Target, cyclic pyranopterin monophosphate synthase from Geobacillus kaustophilus: MSSFTHFNEQGRAKMVDITHKEDTVRVAVAQTSVTVSREIYEKMTSNAIEKGDVLAVAQVAGVMAAKKTADLIPMCHPLMLKGVDIAFAWENDGEAHKLVITATVKTKGSTGVEMEALTAASVCALTVYDMCKALDKGMVIGPTYLVEKTGGKSGHYRRKTD

Starting design, a 63-residue minibinder: MKEFKSVKELREEYGKDYDIKLLEINGEKFAVLRNKDGQYSEVLPLEDVEISDDDPITVYEPV

In silico complex, binder last:
């Protein structure tokens, strides 16, 4: 049964309690990016040992951030996550090198995981920045956005590409 | 998540399907699991998990 907002006699919205709503599988996909210098790109792609495993550390950071989202975003409730997947891909266009970071978060519960996916992707990007900033402080993070969500009664969302 | 007594057990359970990397970040140890396509990721804390001298582990500390 869906939640409805009601107005009280003073005109303020009143939320209906949905704590008895059935649990469903919920998935959210978020994406961000880090635009890096050619030097950083070459070090990350040609010799991971010299650079360390920046992407593995970023994965740890993103997964942990997804689990800690309620500690950071005050209106989010703590959730038991069933999965957090972080994927990295390079988009290169001439001298522009963009690391695309895709976070997919899954739960079985009564609320969606859009914020967990967005937080995971964002903290991955911050970790890449932090580990590479000695080489270039001019990296640009973003844009960050929700790509897709599924599950729940509010239905499916998928971002349209321009 | 299944608990493991050692990295050997972890590799036996997941090693066929996943790449497994061991990290130490600020004294805390983790295993990062990725499928062969790099699309799936699990992060497993390795508290109280036996790590042999033959298991490479990458150490990261604050700068």
């Amino acid at each position: 049964m869906s939640s409805f907002t009601h107005f009280n006699e003073q005109g303020r919205a009143k939320m209906v309690d949905i704590t008895h709503k059935e649990d469903t599988v919920r998935v959210a996909v978020a994406q961000t990016s880090v635009t890096v210098s050619r030097e950083i790109y070459e070090k990350m792609t040609s010799n991971a040992i010299e650079k360390g495993d920046v992407l593995a550390v970023a994965q740890v950071a993103g997964v942990m951030a997804a689990k800690k989202t309620a500690d950071l975003i005050p209106m989010c409730h703590p959730l038991m996550l069933k999965g957090v997947d972080i994927a990295f891909a390079w988009e290169n266009d001439g001298e522009a090198h963009k690391l695309v970071i895709t976070a997919t978060v899954k739960t079985k519960g009564s609320t969606g995981v859009e914020m967990e996916a967005l937080t995971a992707a964002s903290v991955c990007a911050l970790t890449v920045y932090d580990m590479c900033k000695a080489l270039d402080k001019g990296m640009v993070i973003g844009p960050t956005y929700l790509v897709e969500k599924t599950g729940g009664k509010s239905g499916h969302y998928r971002r349209k590409t321009d | 998540m299944k608990e493991f007594k050692s990295v050997k057990e972890l590799r036996e359970e997941y090693g066929k399907d996943y790449d497994i990397k061991l990290l130490e970040i600020n004294g805390e140890k983790f295993a990062v699991l990725r499928n062969k396509d790099g699309q799936y990721s699990e992060v497993l804390p390795l508290e109280d998990v036996e790590i042999s001298d033959d298991d490479p582990i990458t150490v990261y500390e604050p700068v």

The site on the target centred on a hydrophobic helical surface (A56, V57, V60, V63, M64) bordered by Q59, K67 and M131. It also included a loop (K51 to D53) and a strand (V84 to F88). Below, residues belong to the binder unless labelled as the target's. All structures and binding outcomes were computed from models rather than measured. Each variant was made from, and compared with, the best design so far, termed the baseline.

Variant 1 introduced P45E in strand 3 and T58E in strand 4 of the starting design, which had no reliable pose from which to read contacts. Predicted binding was improved, and this became the baseline. E45 packed against target M64 and formed a salt bridge with target K67, while E58 only grazed target D53. Glutamate plausibly suited position 45 by pairing a nonpolar stem with a charged tip, although the edits were not separated.

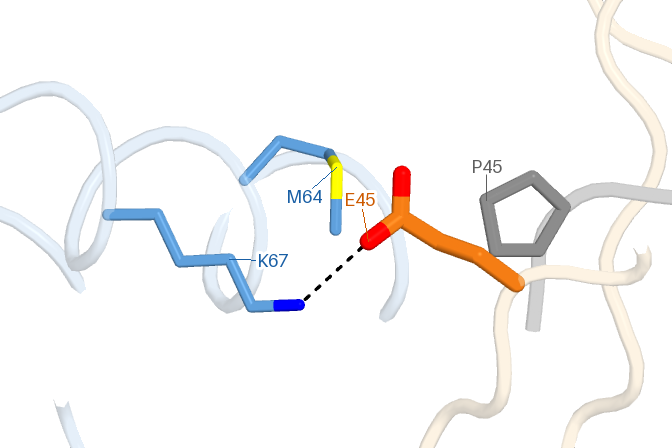
P45E beside target M64 and K67, with the old side chain gray, the new one orange and target residues blue. Dashes in these pictures mark polar contacts in a single prediction; the discussion ignores those that don't recur across predictions.

Variant 2 combined E45A, at the contact with target M64 and K67, and Y60F. In strand 4, Y60 had rested on target G52 and V57 and hydrogen-bonded to the backbone of target D53. The variant was a poorer predicted binder and could not be placed confidently. Removing both the carboxylate and the hydroxyl probably cost two polar anchors.

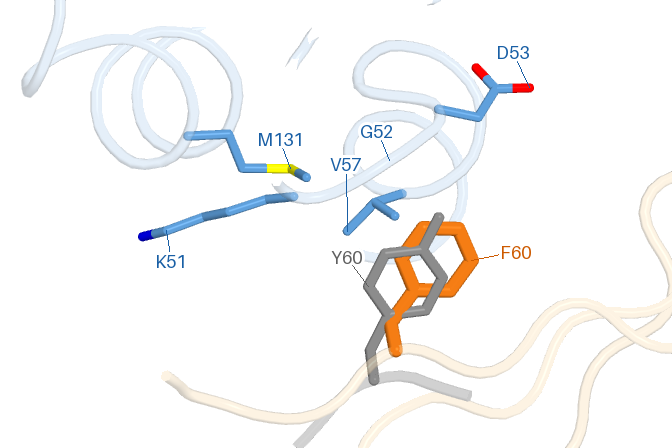
Y60F with target K51, G52, D53, V57 and M131.

Variant 3 carried Y40K in strand 3 and P56E in a loop, where neither residue had touched the target consistently. Predicted binding was unchanged. K40 brushed target D85, and S41 gained hydrogen bonds to that aspartate, but K21 lost its packing on target D53. These shifts may have cancelled out.

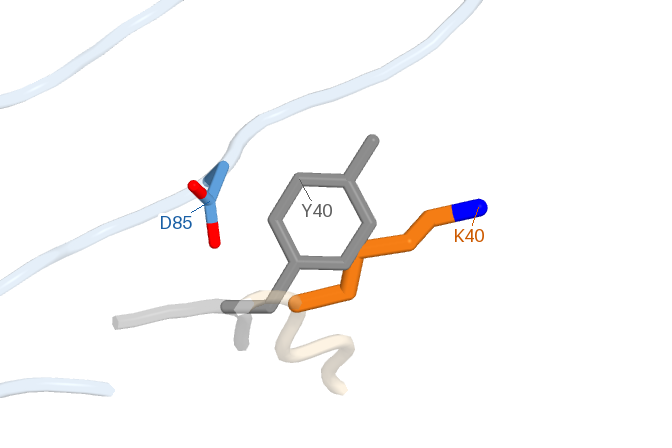
Y40K with target D85.

Variant 4 paired R34F with Y60F, again altering the tyrosine at the target loop. R34, in strand 2, had packed against target L55 and hydrogen-bonded to its backbone and to target Q59. The pair was expected to hurt binding. No reliable pose emerged, perhaps because phenylalanine could supply the side-chain hydrogen bonds at neither position.

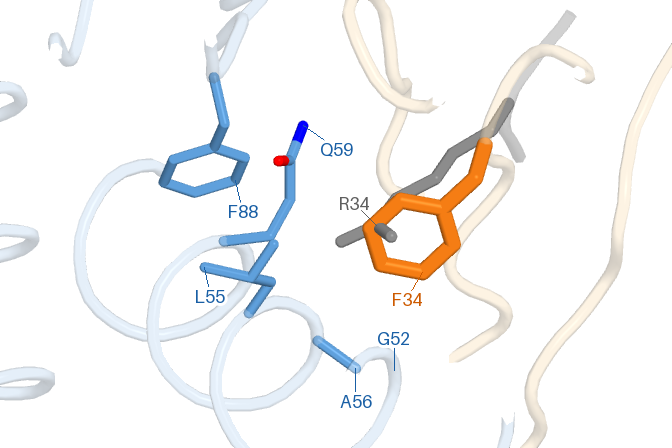
R34F with target G52, L55, A56, Q59 and F88.

In variant 5, E42K reversed a charge lying lightly against target Q59 and D85, and E45P removed the partner of target M64 and K67. The design was predicted to bind about equally well. K42 skimmed target D85 and P45 made no lasting contact. New packing of R34 on target Q59 and Y40 on target D85 may have compensated.

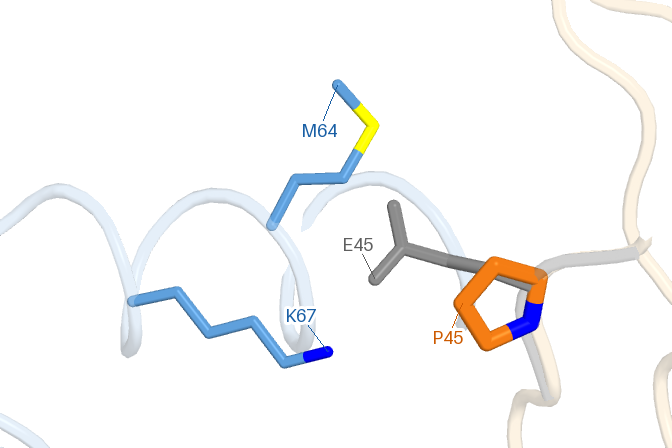
E45P with target M64 and K67.

Variant 6 contained S41A and D48G. In strand 3, S41 had hydrogen-bonded to target Q59 and the backbone of target I86, whereas loop residue D48 had no regular partner. Predicted binding stayed level. A41 made only glancing contacts, the E45 salt bridge disappeared, and Y60 lost its contacts with target G52 and D53. Y40 newly packed against target L55 and Q59, possibly offsetting these losses.

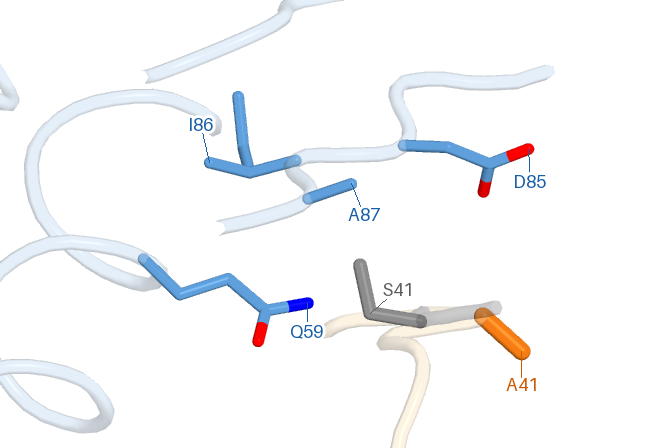
S41A with target Q59, D85, I86 and A87.

Variant 7 made E42Y, at the marginal contact with target Q59 and D85, and P56S, off the interface. The edits were expected neither to help nor to hurt. Although the S41 backbone gained a hydrogen bond to target D85, Y42 merely grazed target Q59, suggesting that the ring found little to pack against.

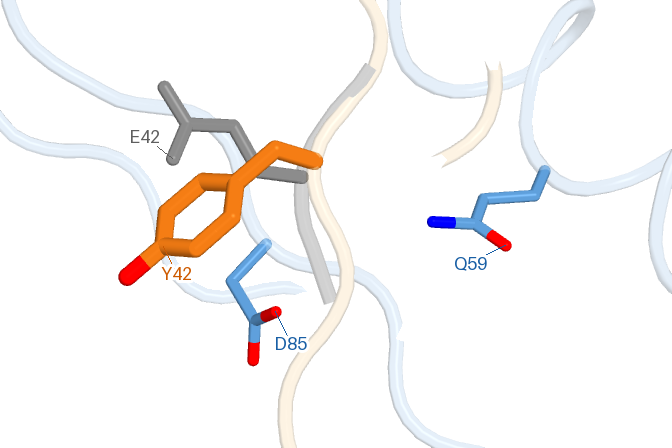
E42Y with target Q59 and D85.

Variant 8 introduced I25Y and Y60H. I25, in strand 1, had lain against target V60, and Y60 against target G52, D53 and V57. Predicted binding was reduced, and the pose became uncertain. Tyrosine may have been too bulky at position 25, or histidine too short to reproduce the contacts of Y60.

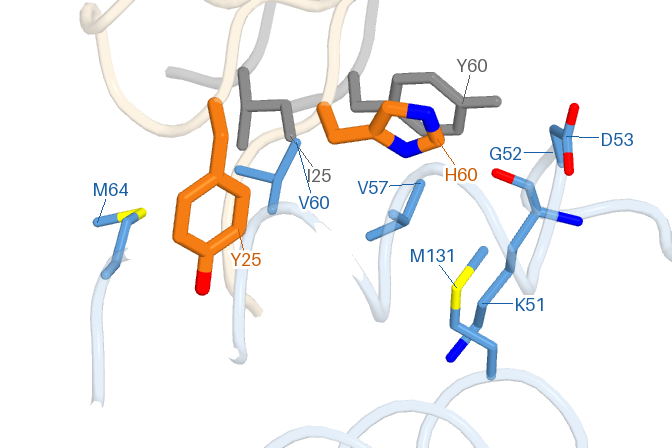
Y60H and I25Y with target residues including G52, D53, V57, V60 and M64.

Variant 9 installed adjacent lysines through Q39K and Y40K. Loop residue Q39 had only brushed target A87, and Y40 had no stable contact. This was a better predicted binder and became the baseline. Both lysines lightly touched target D85, to which S41 gained backbone and side-chain hydrogen bonds. Positive charge near the aspartate probably contributed, though Y40K and the same bonds had brought no net gain in variant 3.

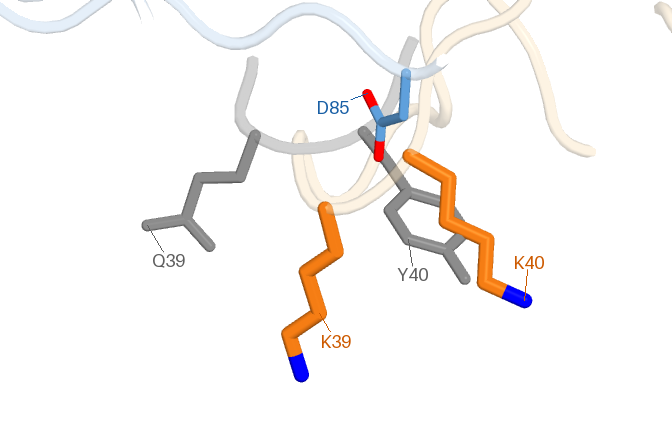
Y40K and Q39K with target D85.

Variant 10 joined N35I, at a strand 2 position without a steady partner, to E45P, opposite target M64 and K67. It was predicted to bind worse. I35 remained unengaged, P45 scarcely reached target K67, and S41 lost a hydrogen bond to target D85. New packing of Y60 on target K51 apparently fell short of compensating.

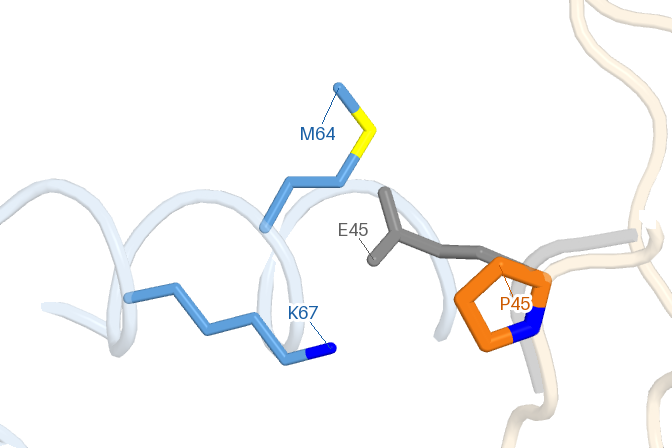
E45P beside target M64 and K67.

Variant 11 carried F30I and E45Y. F30, in strand 2, had covered target V60 and M64, while E45 had engaged target M64 and K67. Predicted binding was greatly reduced, with no dependable pose. Isoleucine probably covered less of the hydrophobic patch than the ring had, and tyrosine offered no charge for the target lysine.

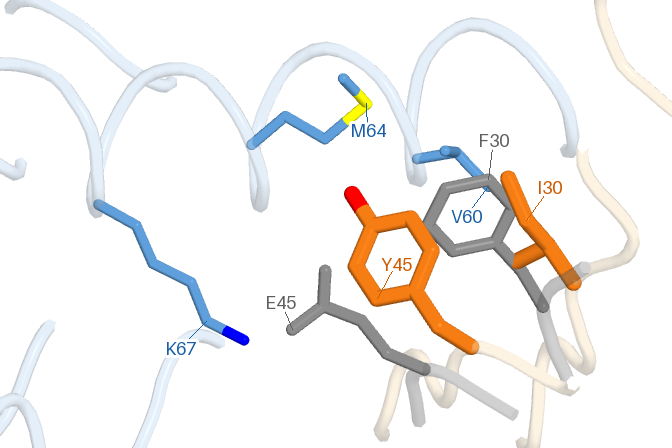
F30I and E45Y with target V60, M64 and K67.

In variant 12, I51V and V63R altered two binder loop residues that lacked persistent target contacts. Predicted binding was unaffected. Neither replacement engaged the target, which likely explained the tolerance.

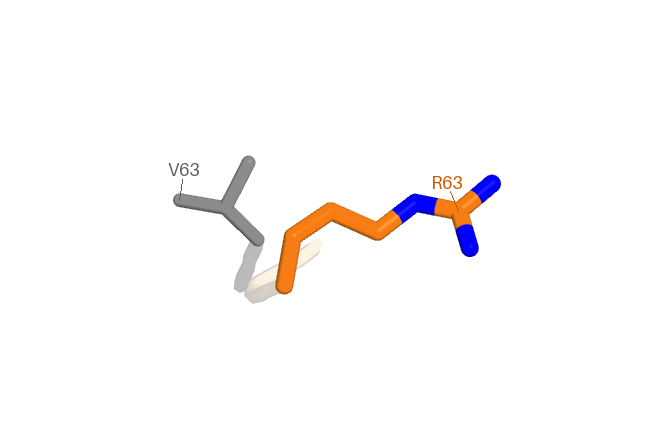
Binder edit V63R, with no target residue near enough to draw.

Variant 13 placed serines at two other loop positions outside the interface, through K5S and G15S. It was an equivalent predicted binder, and neither serine found a steady partner on the target.

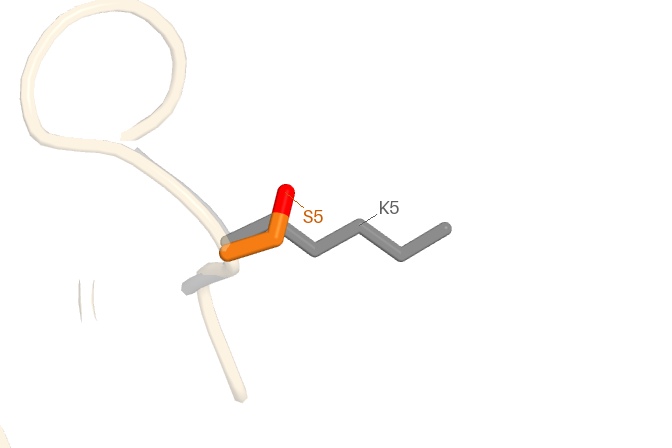
K5S, with no target residue near enough to draw.

Variant 14 combined L23V and L33N. In strand 1, L23 had packed against target A56 and V57, whereas L33 in strand 2 had only skimmed target Q59. The result was a far poorer predicted binder that could not be positioned reliably. Valine may have fallen short of the helix, and the polar asparagine may have unsettled the binder's own sheet.

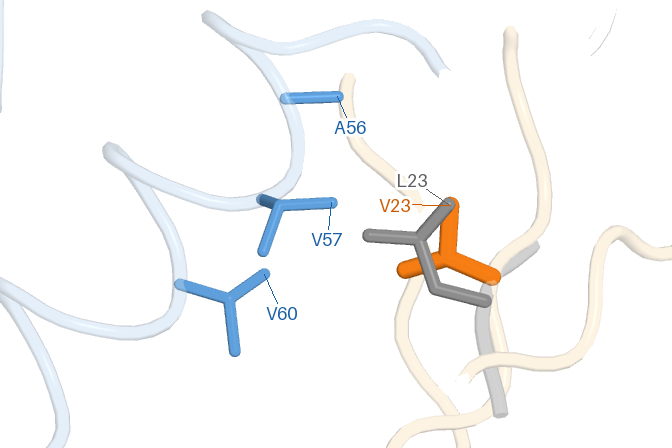
L23V with target A56, V57 and V60.

Variant 15 made E42D, shortening a side chain that grazed target Q59 and V84, along with E45P at the contact with target M64 and K67. Predicted binding was reduced. D42 still brushed target Q59, but P45 held no contact, making loss of the position 45 glutamate the likelier cause.

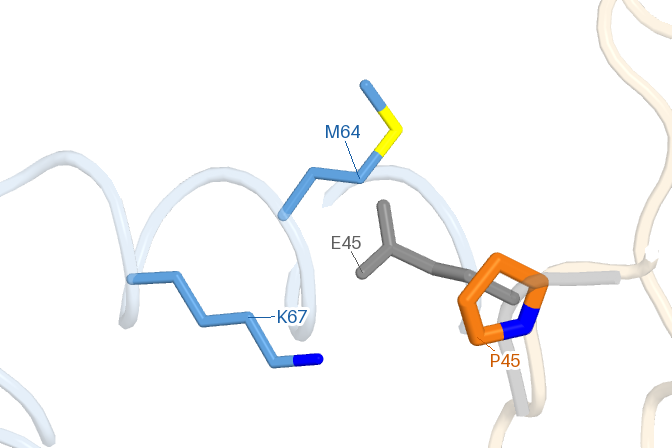
E45P near target M64 and K67.

Variant 16 introduced R34H and V43D. R34 had hydrogen-bonded to target Q59, and V43, in strand 3, had nestled against target Q59, V60 and V63. The design was predicted to bind far worse, and no trustworthy pose remained. Burying a carboxylate against valines was probably costly, and histidine may have lacked the reach of arginine.

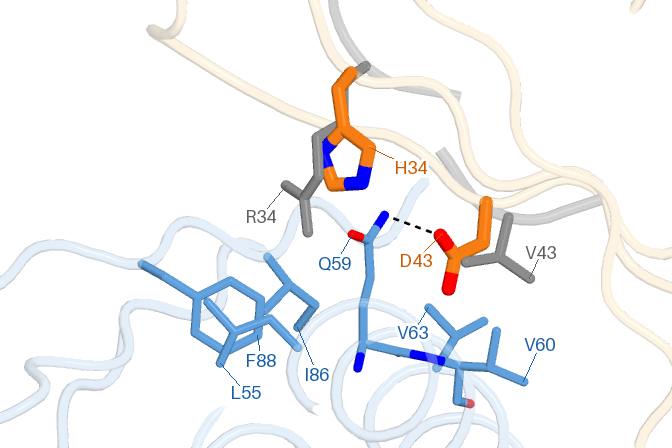
V43D and R34H with target L55, Q59, V60, V63, I86 and F88.

Variant 17 paired Y18W in strand 1 with V63R at the binder's C-terminus, neither position having made steady target contact. Predicted binding was improved, and both edits entered the baseline. The new side chains also stayed off the target, while V32 gained packing on target A56 and Q59 and S41 lost its hydrogen bond to target Q59. The effect was presumably indirect, as contacts at the edited positions did not explain it.

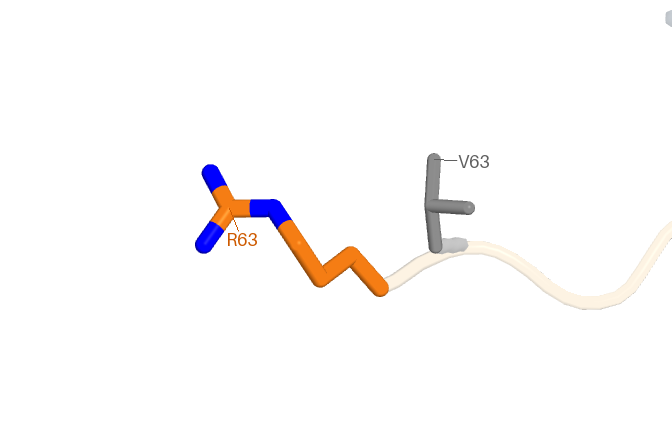
Binder edit V63R, with no target residue within drawing range.

Variant 18 restored two starting residues through E45P and R63V. Of the side chains removed, only E45 had engaged the target, at M64 and K67. These reversions were expected to hurt binding. Neither restored residue made stable contact, and F30 lost its packing on target M64, suggesting that the disturbance spread across that patch.

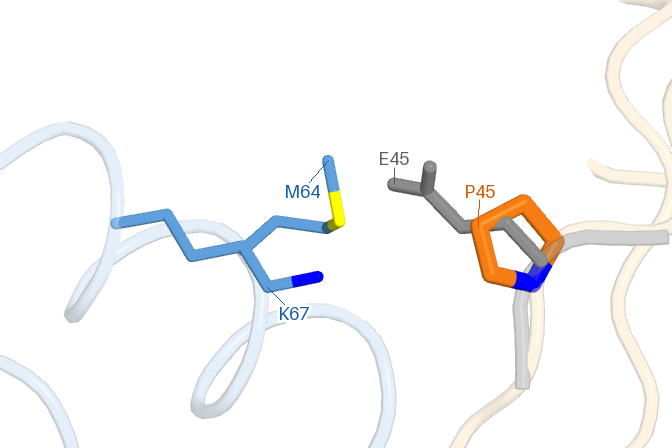
E45P shown with target M64 and K67.

Variant 19 carried K5S and D55E, both at loop positions without regular target partners. It was predicted to bind slightly better and was retained. The new residues remained outside the interface, and the L33 backbone gained a hydrogen bond to target Q59. No direct contact linked either edit to this small gain.

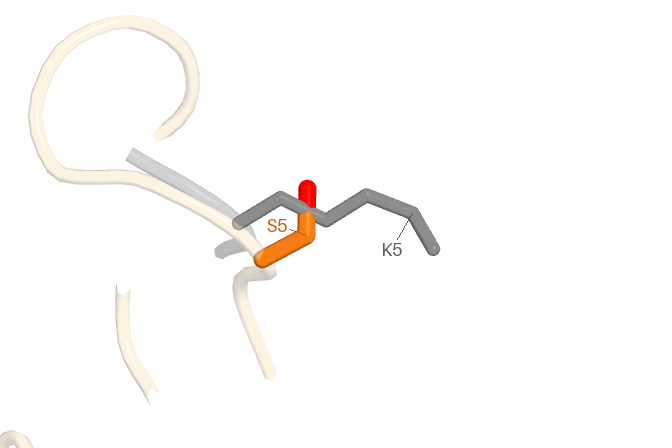
K5S, with no target residue within drawing range.

Variant 19 was the best design overall, carrying K5S, Y18W, Q39K, Y40K, P45E, D55E, T58E and V63R. It was a far better predicted binder than the starting design, with an interface modelled at moderate confidence.

Final sequence: MKEFSSVKELREEYGKDWDIKLLEINGEKFAVLRNKDGKKSEVLELEDVEISDDEPIEVYEPR

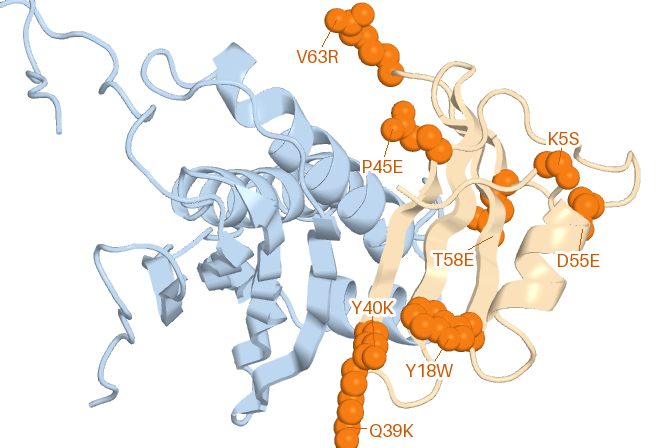
The final complex, with the target pale blue, the binder pale orange and side chains that differ from the start as orange spheres.

Overall, the predictions favored a sheet presenting hydrophobic side chains to the target helix: L23 on target A56 and V57, I25 on target V60, F30 on target V60 and M64, V32 on target A56 and Q59, and V43 on target Q59, V60 and V63. Polar groups surrounded this core. Y60 laid its ring on target G52 and V57 and hydrogen-bonded to the backbone of target D53, whose charge was met by K21. R34 reached target Q59 and the backbone of target I86, and the backbones of L33 and E42 also bonded to target Q59. S41 bonded to target D85 and I86, although alanine had been tolerated in an earlier baseline.

The predictions also favored lysines at positions 39 and 40, near target D85, and glutamate at 45, against target M64 and K67. Replacing E45 reduced predicted binding except when proline came with E42K. E58 remained close to the like-charged target D53 and had no demonstrated benefit of its own. Because edits came in pairs, the cautions for individual positions were inferences. The predictions argued against shrinking L23 or F30, enlarging I25, placing polar or charged groups at 33 or 43, and replacing the long hydrogen-bond donors R34 and Y60.